Researcher: A phenylalanine in a loop, close to helices bearing charged side chains, marks this site on bacterial acetylglutamate kinase. The target sequence is: MDRKQIIMSFSVPPSTEDLEVMAREVLDTVPEELVGFCEDMNVVVEEFPDSVVEQELELEDPYELLVLYRSGAEISPGVTKKSTDEEDTMIVYRRALLDLWCETGDDLGALLRQAIIEEIGQNFDFSEEEVEDMVGRHYQGML

The starting design, a 70-residue minibinder, is: SKLPTEKELEEAVKSPELFLEVMSRYLEVNRGKLSELDYNYDKKKIKEVAEKRPDKREYLIAELEYIANQ

The two are predicted to dock like this:
């Protein structure tokens, strides 16, 4: 048995493709208040924020950034623009998410759901109380 | 730096001392693939897993192998 066979017998970490599937499932099962924001949202998984994102957000610790919402409308202020090429995007940062998962031991799907709901809520002007409520209810359908 | 052998991988799961040795080799292989912040964070995580989370040793080995192959 070679090295790769032994590694595959371990608890294999989710790949970027696995997280794309998980994030799509989260977006498809959000609470009803968020459904309209998530139907056409693209999912992208990256290992880390690039230097542009780090500088733009002034990140002190990039491992605190789990997901990032990017509006398709950000390109032109004052113009509402919705096309397939410029749809809203949820970026998932794989290493930060897996690092949190390893540290906490919590369910990965639950961590991802919480991060996505919090990010959407912040970007669409939901109150902190509304976001906490959405995170705390209807969770059982995620897994 | 050399990636660990089959035998080293099997024993690293069971032994914190060998786990630390194996993971130090992954860190060296991955050095050019990680920022300084990521490298230092992996060093800290490796120590934590070795001491407190034997249930995560397989996972962390597999993750650093994944990075090594990227």
């Amino acid at each position: 048995m070679d090295r790769k066979q032994i590694i595959m017998s371990f608890s294999v970490p989710p790949s970027t493709e696995d997280l794309e599937v998980m994030a799509r499932e989260v977006l498809d099962t959000v609470p009803e208040e968020l459904v309209g924001f998530c139907e056409d949202m693209n999912v992208v998984v990256e290992e880390f924020p690039d230097s542009v994102v780090e500088q733009e957000l002034e990140l002190e610790d990039p491992y605190e950034l789990l997901v990032l919402y990017r509006s398709g409308a950000e390109i032109s202020p004052g113009v509402t623009k919705k096309s397939t090429d410029e749809e809203d995007t949820m970026i998932v940062y794989r290493r930060a998410l897996l690092d949190l998962w390893c540290e906490t031991g919590d369910d990965l799907g639950a961590l991802l759901r919480q991060a996505i709901i919090e990010e959407i809520g912040q970007n669409f002007d939901f109150s902190e109380e509304e976001v906490e409520d959405m995170v705390g209810r209807h969770y059982q359908g995620m897994l | 730096s050399k990636l660990p052998t089959e035998k080293e991988l099997e024993e690293a799961v069971k032994s914190p001392e060998l786990f630390l040795e194996v993971m130090s080799r992954y860190l060296e292989v991955n050095r050019g693939k990680l920022s300084e912040l990521d490298y230092n964070y992996d060093k800290k995580k490796i120590k934590e897993v070795a001491e407190k989370r034997p249930d995560k040793r397989e996972y962390l080995i597999a993750e650093l192998e994944y990075i090594a192959n990227q």

Modeller: Every structure and binding effect discussed here is computed, not measured. Each mutant is compared with the baseline, the best design up to that point.

Researcher: Does Arg53Leu, in a binder loop, improve the fit to the target?

Modeller: No, predicted binding is far worse. Arg53 only grazes the target's Cys102 and Glu103, yet with leucine the binder has no reliable placement. A positive charge near Glu103 may help, though such light contacts hardly explain so large a loss.

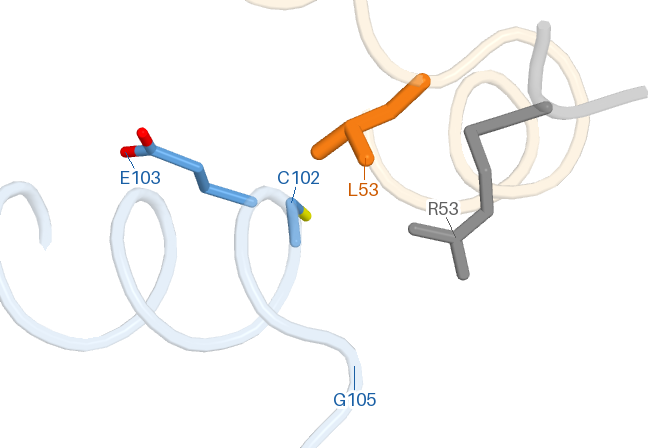
Arg53Leu near target Cys102, Glu103 and Gly105, with the old side chain gray, the new one orange and target residues blue. Each close-up shows one of several predicted models, with close polar atoms joined by dashes; only those that persist from model to model count as bonds in the text.

Researcher: Is Leu37Thr, in the binder's third helix, predicted to improve on the baseline?

Modeller: No, the two are roughly equal. Leucine rests against the target's Pro62, while the smaller threonine just brushes its Phe48 and Glu54. New contacts elsewhere may compensate, including binder Ala62 against target Phe10. Leucine stays.

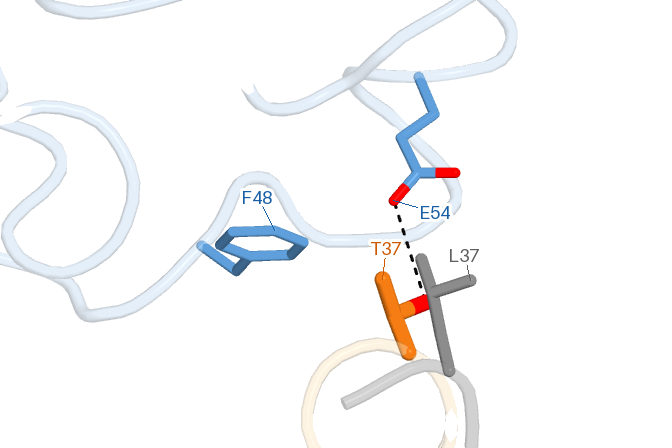
Leu37Thr near target Phe48 and Glu54, with the old binder overlaid on the new pose.

Researcher: Summarise what Tyr66Glu, in the fourth helix, does to binding.

Modeller: It reduces predicted binding. The tyrosine lies against the target's Arg94, and the mutant cannot be placed with confidence. Glutamate could in principle pair with arginine, but the broad aromatic surface seems more useful here.

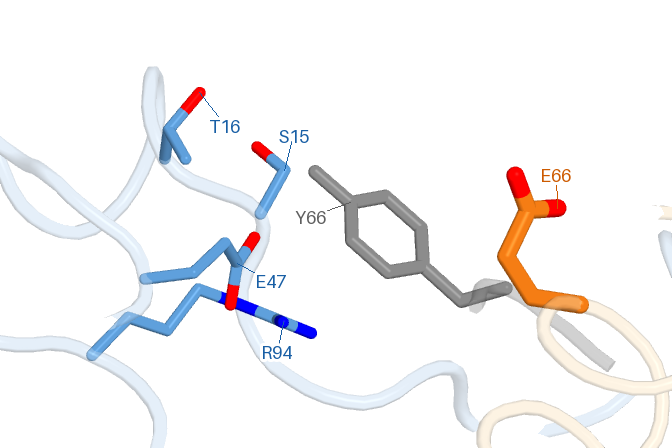
Tyr66Glu with target Ser15, Thr16, Glu47 and Arg94.

Researcher: Consider Tyr26Leu, in the second helix. Does it raise, lower or preserve binding?

Modeller: It preserves modelled binding. Tyrosine hydrogen-bonds to the target's Arg3, whereas leucine makes no lasting contact. The binder's Leu3 and Pro4 also let go of Arg3, while its Tyr59 gains target Leu98. The Arg3 contacts look dispensable, but the baseline stands.

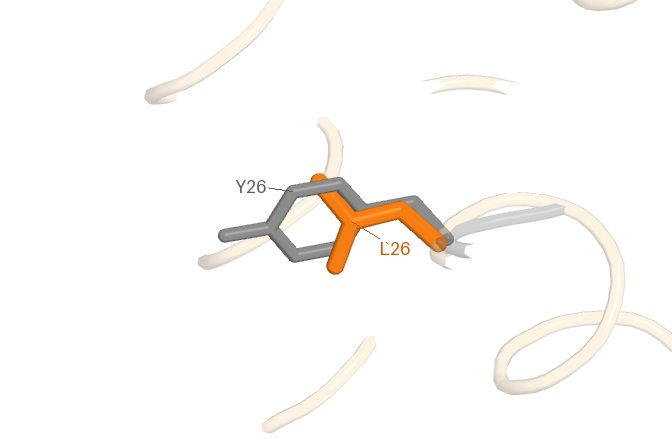
Tyr26Leu, with the old binder overlaid on the new pose and no target residue near enough to draw.

Researcher: Glu63Tyr, in the binder's fourth helix: keep or toss?

Modeller: Toss, as predicted binding worsens. The glutamate forms salt bridges with the target's Arg94 and Arg95, and with tyrosine the binding pose is uncertain. A neutral ring probably cannot replace a carboxylate beside these positive charges.

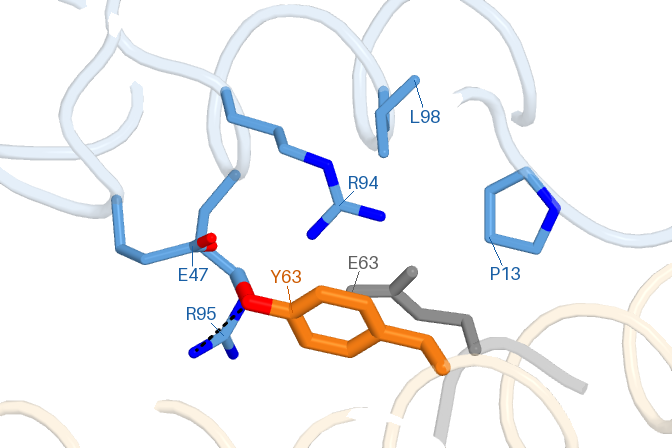
Glu63Tyr with target Pro13, Glu47, Arg94, Arg95 and Leu98.

Researcher: Is Glu58Ile, on the same helix, a gain or a loss?

Modeller: Seemingly a loss, by the prediction. Glu58 leans on the target's Phe10, and the mutant finds no convincing pose. Isoleucine might seem a natural partner for that ring, so the contact alone does not explain the result.

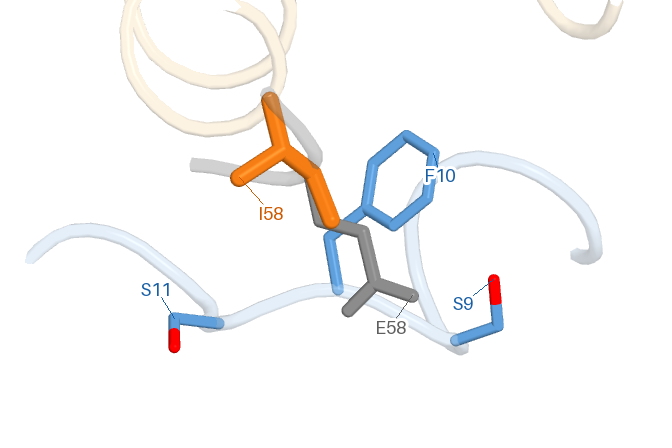
Glu58Ile beside target Ser9, Phe10 and Ser11.

Researcher: Does Glu65Ile, further along that helix, improve complementarity?

Modeller: Yes, predicted binding improves greatly. Glutamate makes a salt bridge with the target's Arg3 and touches its Ile7, while isoleucine settles against its Ile6. A nonpolar side chain plausibly suits this hydrophobic stretch of helix better. Elsewhere, binder Leu37 gains target Tyr63, binder Asp38 pairs with target Arg95, and binder Tyr66 reaches target Pro13, although the binder's N-terminal end loses contacts with target Asp2 and Arg3. This mutant becomes the baseline.

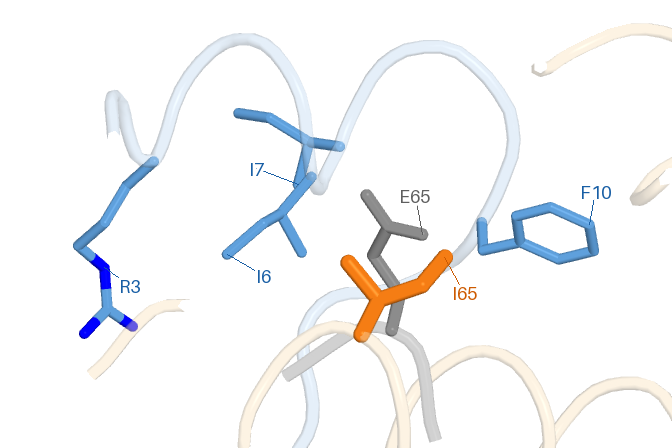
Glu65Ile with target Arg3, Ile6, Ile7 and Phe10.

Researcher: Is Asn40Asp, in the third helix, expected to improve on that baseline?

Modeller: No, it is a large predicted step backward. Asparagine only skims the target's Tyr63, and aspartate holds no steady contact. Binder Tyr41 gains packing against target Asp99, but binder Leu37 loses target Pro62, and binder Asp38 loses its bridge to target Arg95. The added charge may shift how this helix sits.

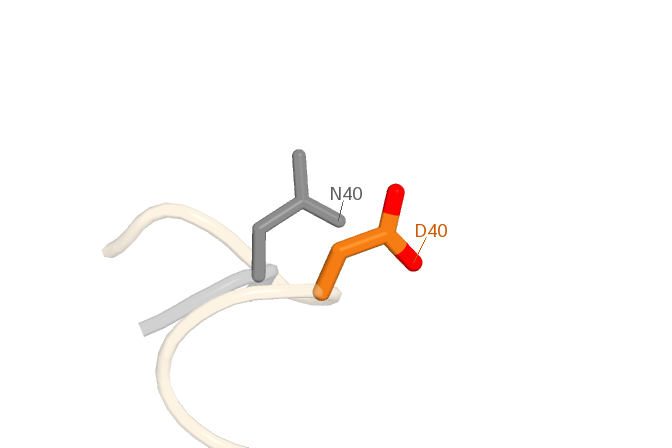
Asn40Asp, with the old binder overlaid on the new pose and no target residue near enough to draw.

Researcher: Sum up the effect of Asp42Phe, also in the third helix.

Modeller: Greatly enhanced binding is predicted. Aspartate has a salt bridge to the target's Arg95, which phenylalanine scarcely touches, so the direct contact does not explain the gain. It may come from adjustments nearby. Binder Tyr41 packs against target Asp99, binder Arg53 hydrogen-bonds to the backbone of target Thr104, and binder Glu63 is no longer close to the like charge of target Glu47. Binder Asp38 does lose target Phe48. The mutation joins Glu65Ile in the baseline.

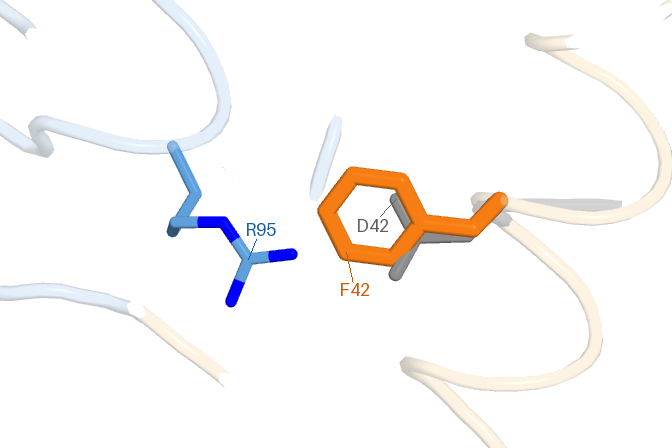
Asp42Phe beside target Arg95, with the old binder overlaid on the new pose.

Researcher: Take Glu10Asn, in the binder's first helix. Does binding rise, fall or hold?

Modeller: It is predicted to hold. Both side chains make only glancing contact with the target's Phe10, so the charge seems to matter little. The baseline keeps glutamate.

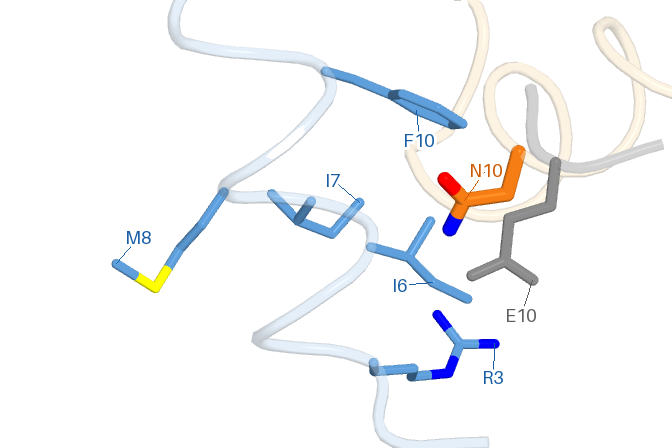
Glu10Asn with target Arg3, Ile6, Ile7, Met8 and Phe10.

Researcher: Tyr59Arg, in the fourth helix: keep or toss?

Modeller: Toss, because computed binding falls sharply. Tyrosine nestles among the target's Pro13, Pro14, Leu98, Trp101 and Cys102. Arginine keeps the last two, reaches target Gly105 and hydrogen-bonds to the Trp101 backbone, but gives up the prolines and leucine. Binder Arg53 also loses its bond to target Thr104. New polar contacts, including a salt bridge from binder Lys45 to target Glu103, apparently cannot make up for a ring filling this hydrophobic patch.

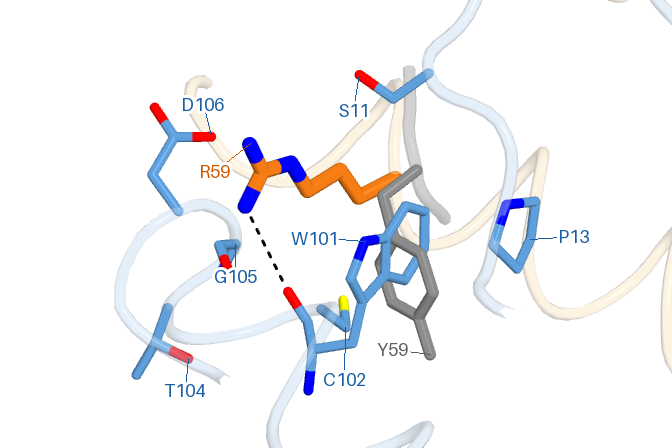
Tyr59Arg with target residues including Pro13, Trp101, Cys102 and Gly105.

Researcher: In your view, is Glu6Asp, in the binder's first helix, a gain or a loss?

Modeller: Seemingly neither; the prediction is a wash. Glutamate brushes the target's Ile6, Ile7 and Met8, and the shorter aspartate has no stable contact. Binder Tyr66 slips off target Pro13 at no evident cost. The baseline is unchanged.

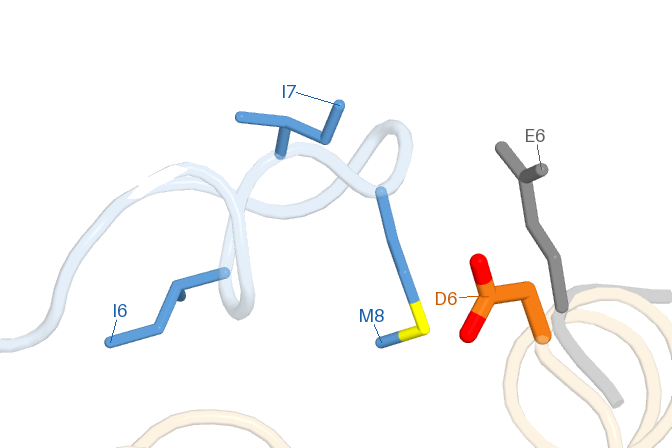
Glu6Asp near target Ile6, Ile7 and Met8.

Researcher: Does Phe42Arg, back in the third helix, make a better interface?

Modeller: No, predicted binding is much worse. Phenylalanine sits at the edge of the target's Arg95, and with arginine no dependable pose emerges. Repulsion between the two arginines is a reasonable inference, since both the negative and the neutral residue at this position allow a defined pose.

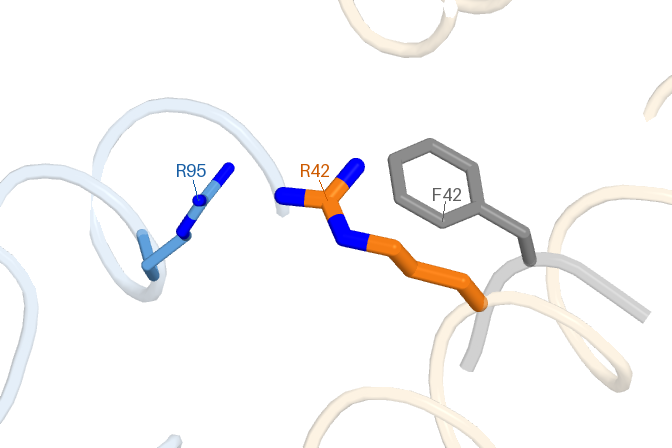
Phe42Arg beside target Arg95.

Researcher: Is Glu6Lys, a charge reversal in the first helix, predicted to beat the baseline?

Modeller: No, it comes out about level. Lysine lies against the target's Ile7, which glutamate only grazes. With glutamate, aspartate and lysine all faring alike, this position seems indifferent to the sign of the charge. Glutamate stays.

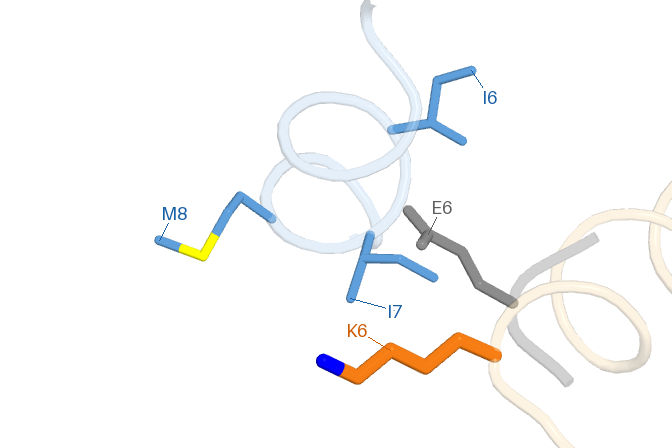
Glu6Lys near target Ile6, Ile7 and Met8.

Researcher: Summarise the consequence of Lys56Arg, in the fourth helix.

Modeller: Predicted binding is essentially unaltered. Lysine rests on the target's Trp101 and Cys102. Arginine keeps both and adds hydrogen bonds to the target backbone at Trp101, Gly105 and Asp106, while binder Tyr66 loses target Arg94. These changes may cancel, or the new bonds may merely replace bonds to water. Lysine is retained.

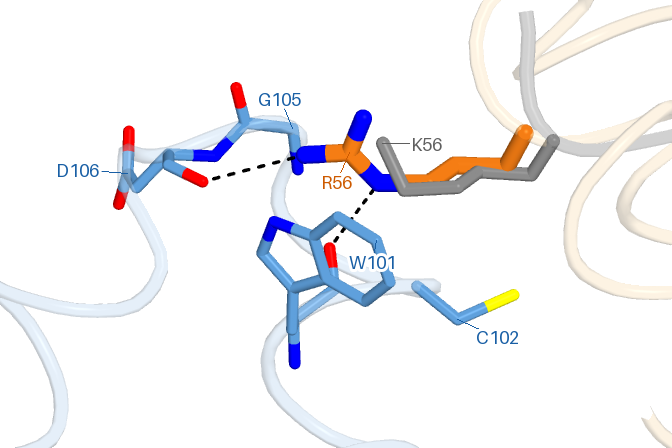
Lys56Arg with target Trp101, Cys102, Gly105 and Asp106.

Researcher: Consider Lys45Glu, in the third helix. Does it raise, lower or preserve binding?

Modeller: It lowers predicted binding steeply. Lysine forms a salt bridge with the target's Asp99, and glutamate puts a negative charge beside that same carboxylate. Turning attraction into repulsion is the likely cause.

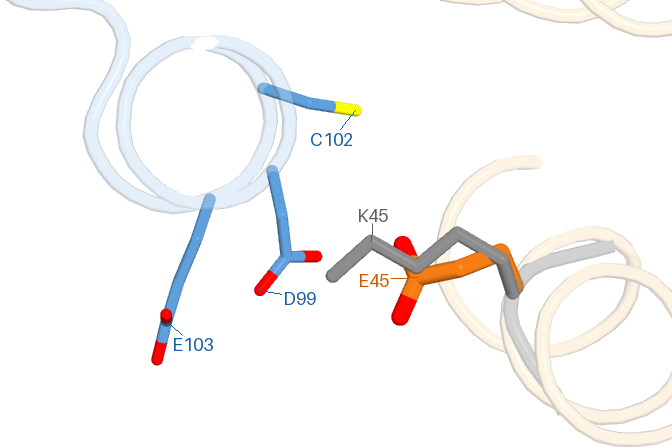
Lys45Glu with target Asp99, Cys102 and Glu103.

Researcher: Which design comes out best overall?

Modeller: The one carrying Glu65Ile and Asp42Phe, which is predicted to bind far better than the start and has a confidently modelled interface. Its sequence is: SKLPTEKELEEAVKSPELFLEVMSRYLEVNRGKLSELDYNYFKKKIKEVAEKRPDKREYLIAELIYIANQ

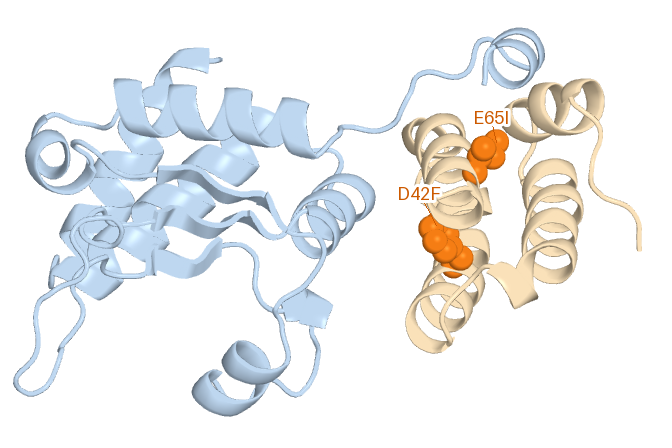
The final complex, with the target pale blue, the binder pale orange and the binder's Phe42 and Ile65 side chains as orange spheres.

Researcher: What does this target want from a binder?

Modeller: The predictions favor an interface carried by the binder's third and fourth helices. For packing, they favor an aromatic residue at binder position 59, between the target's Pro13 and Trp101, and another at 66, against its Arg94. They prefer isoleucine to glutamate at 65, near the target's Ile6, and phenylalanine to either charged residue tried at 42. The target's Phe10 is surrounded by binder Leu9, Val13, Glu58 and Ile61, with glutamate preferred to isoleucine at 58.

For charge, they favor binder Glu63 facing target Arg94 and Arg95, binder Lys45 facing target Asp99, and binder Arg53 reaching the backbone of target Thr104. They argue against an acid at binder positions 40, 45 or 66, and against arginine at 42 or 59. Binder positions 6, 10, 26, 37 and 56 tolerate the substitutions tried, with no predicted gain.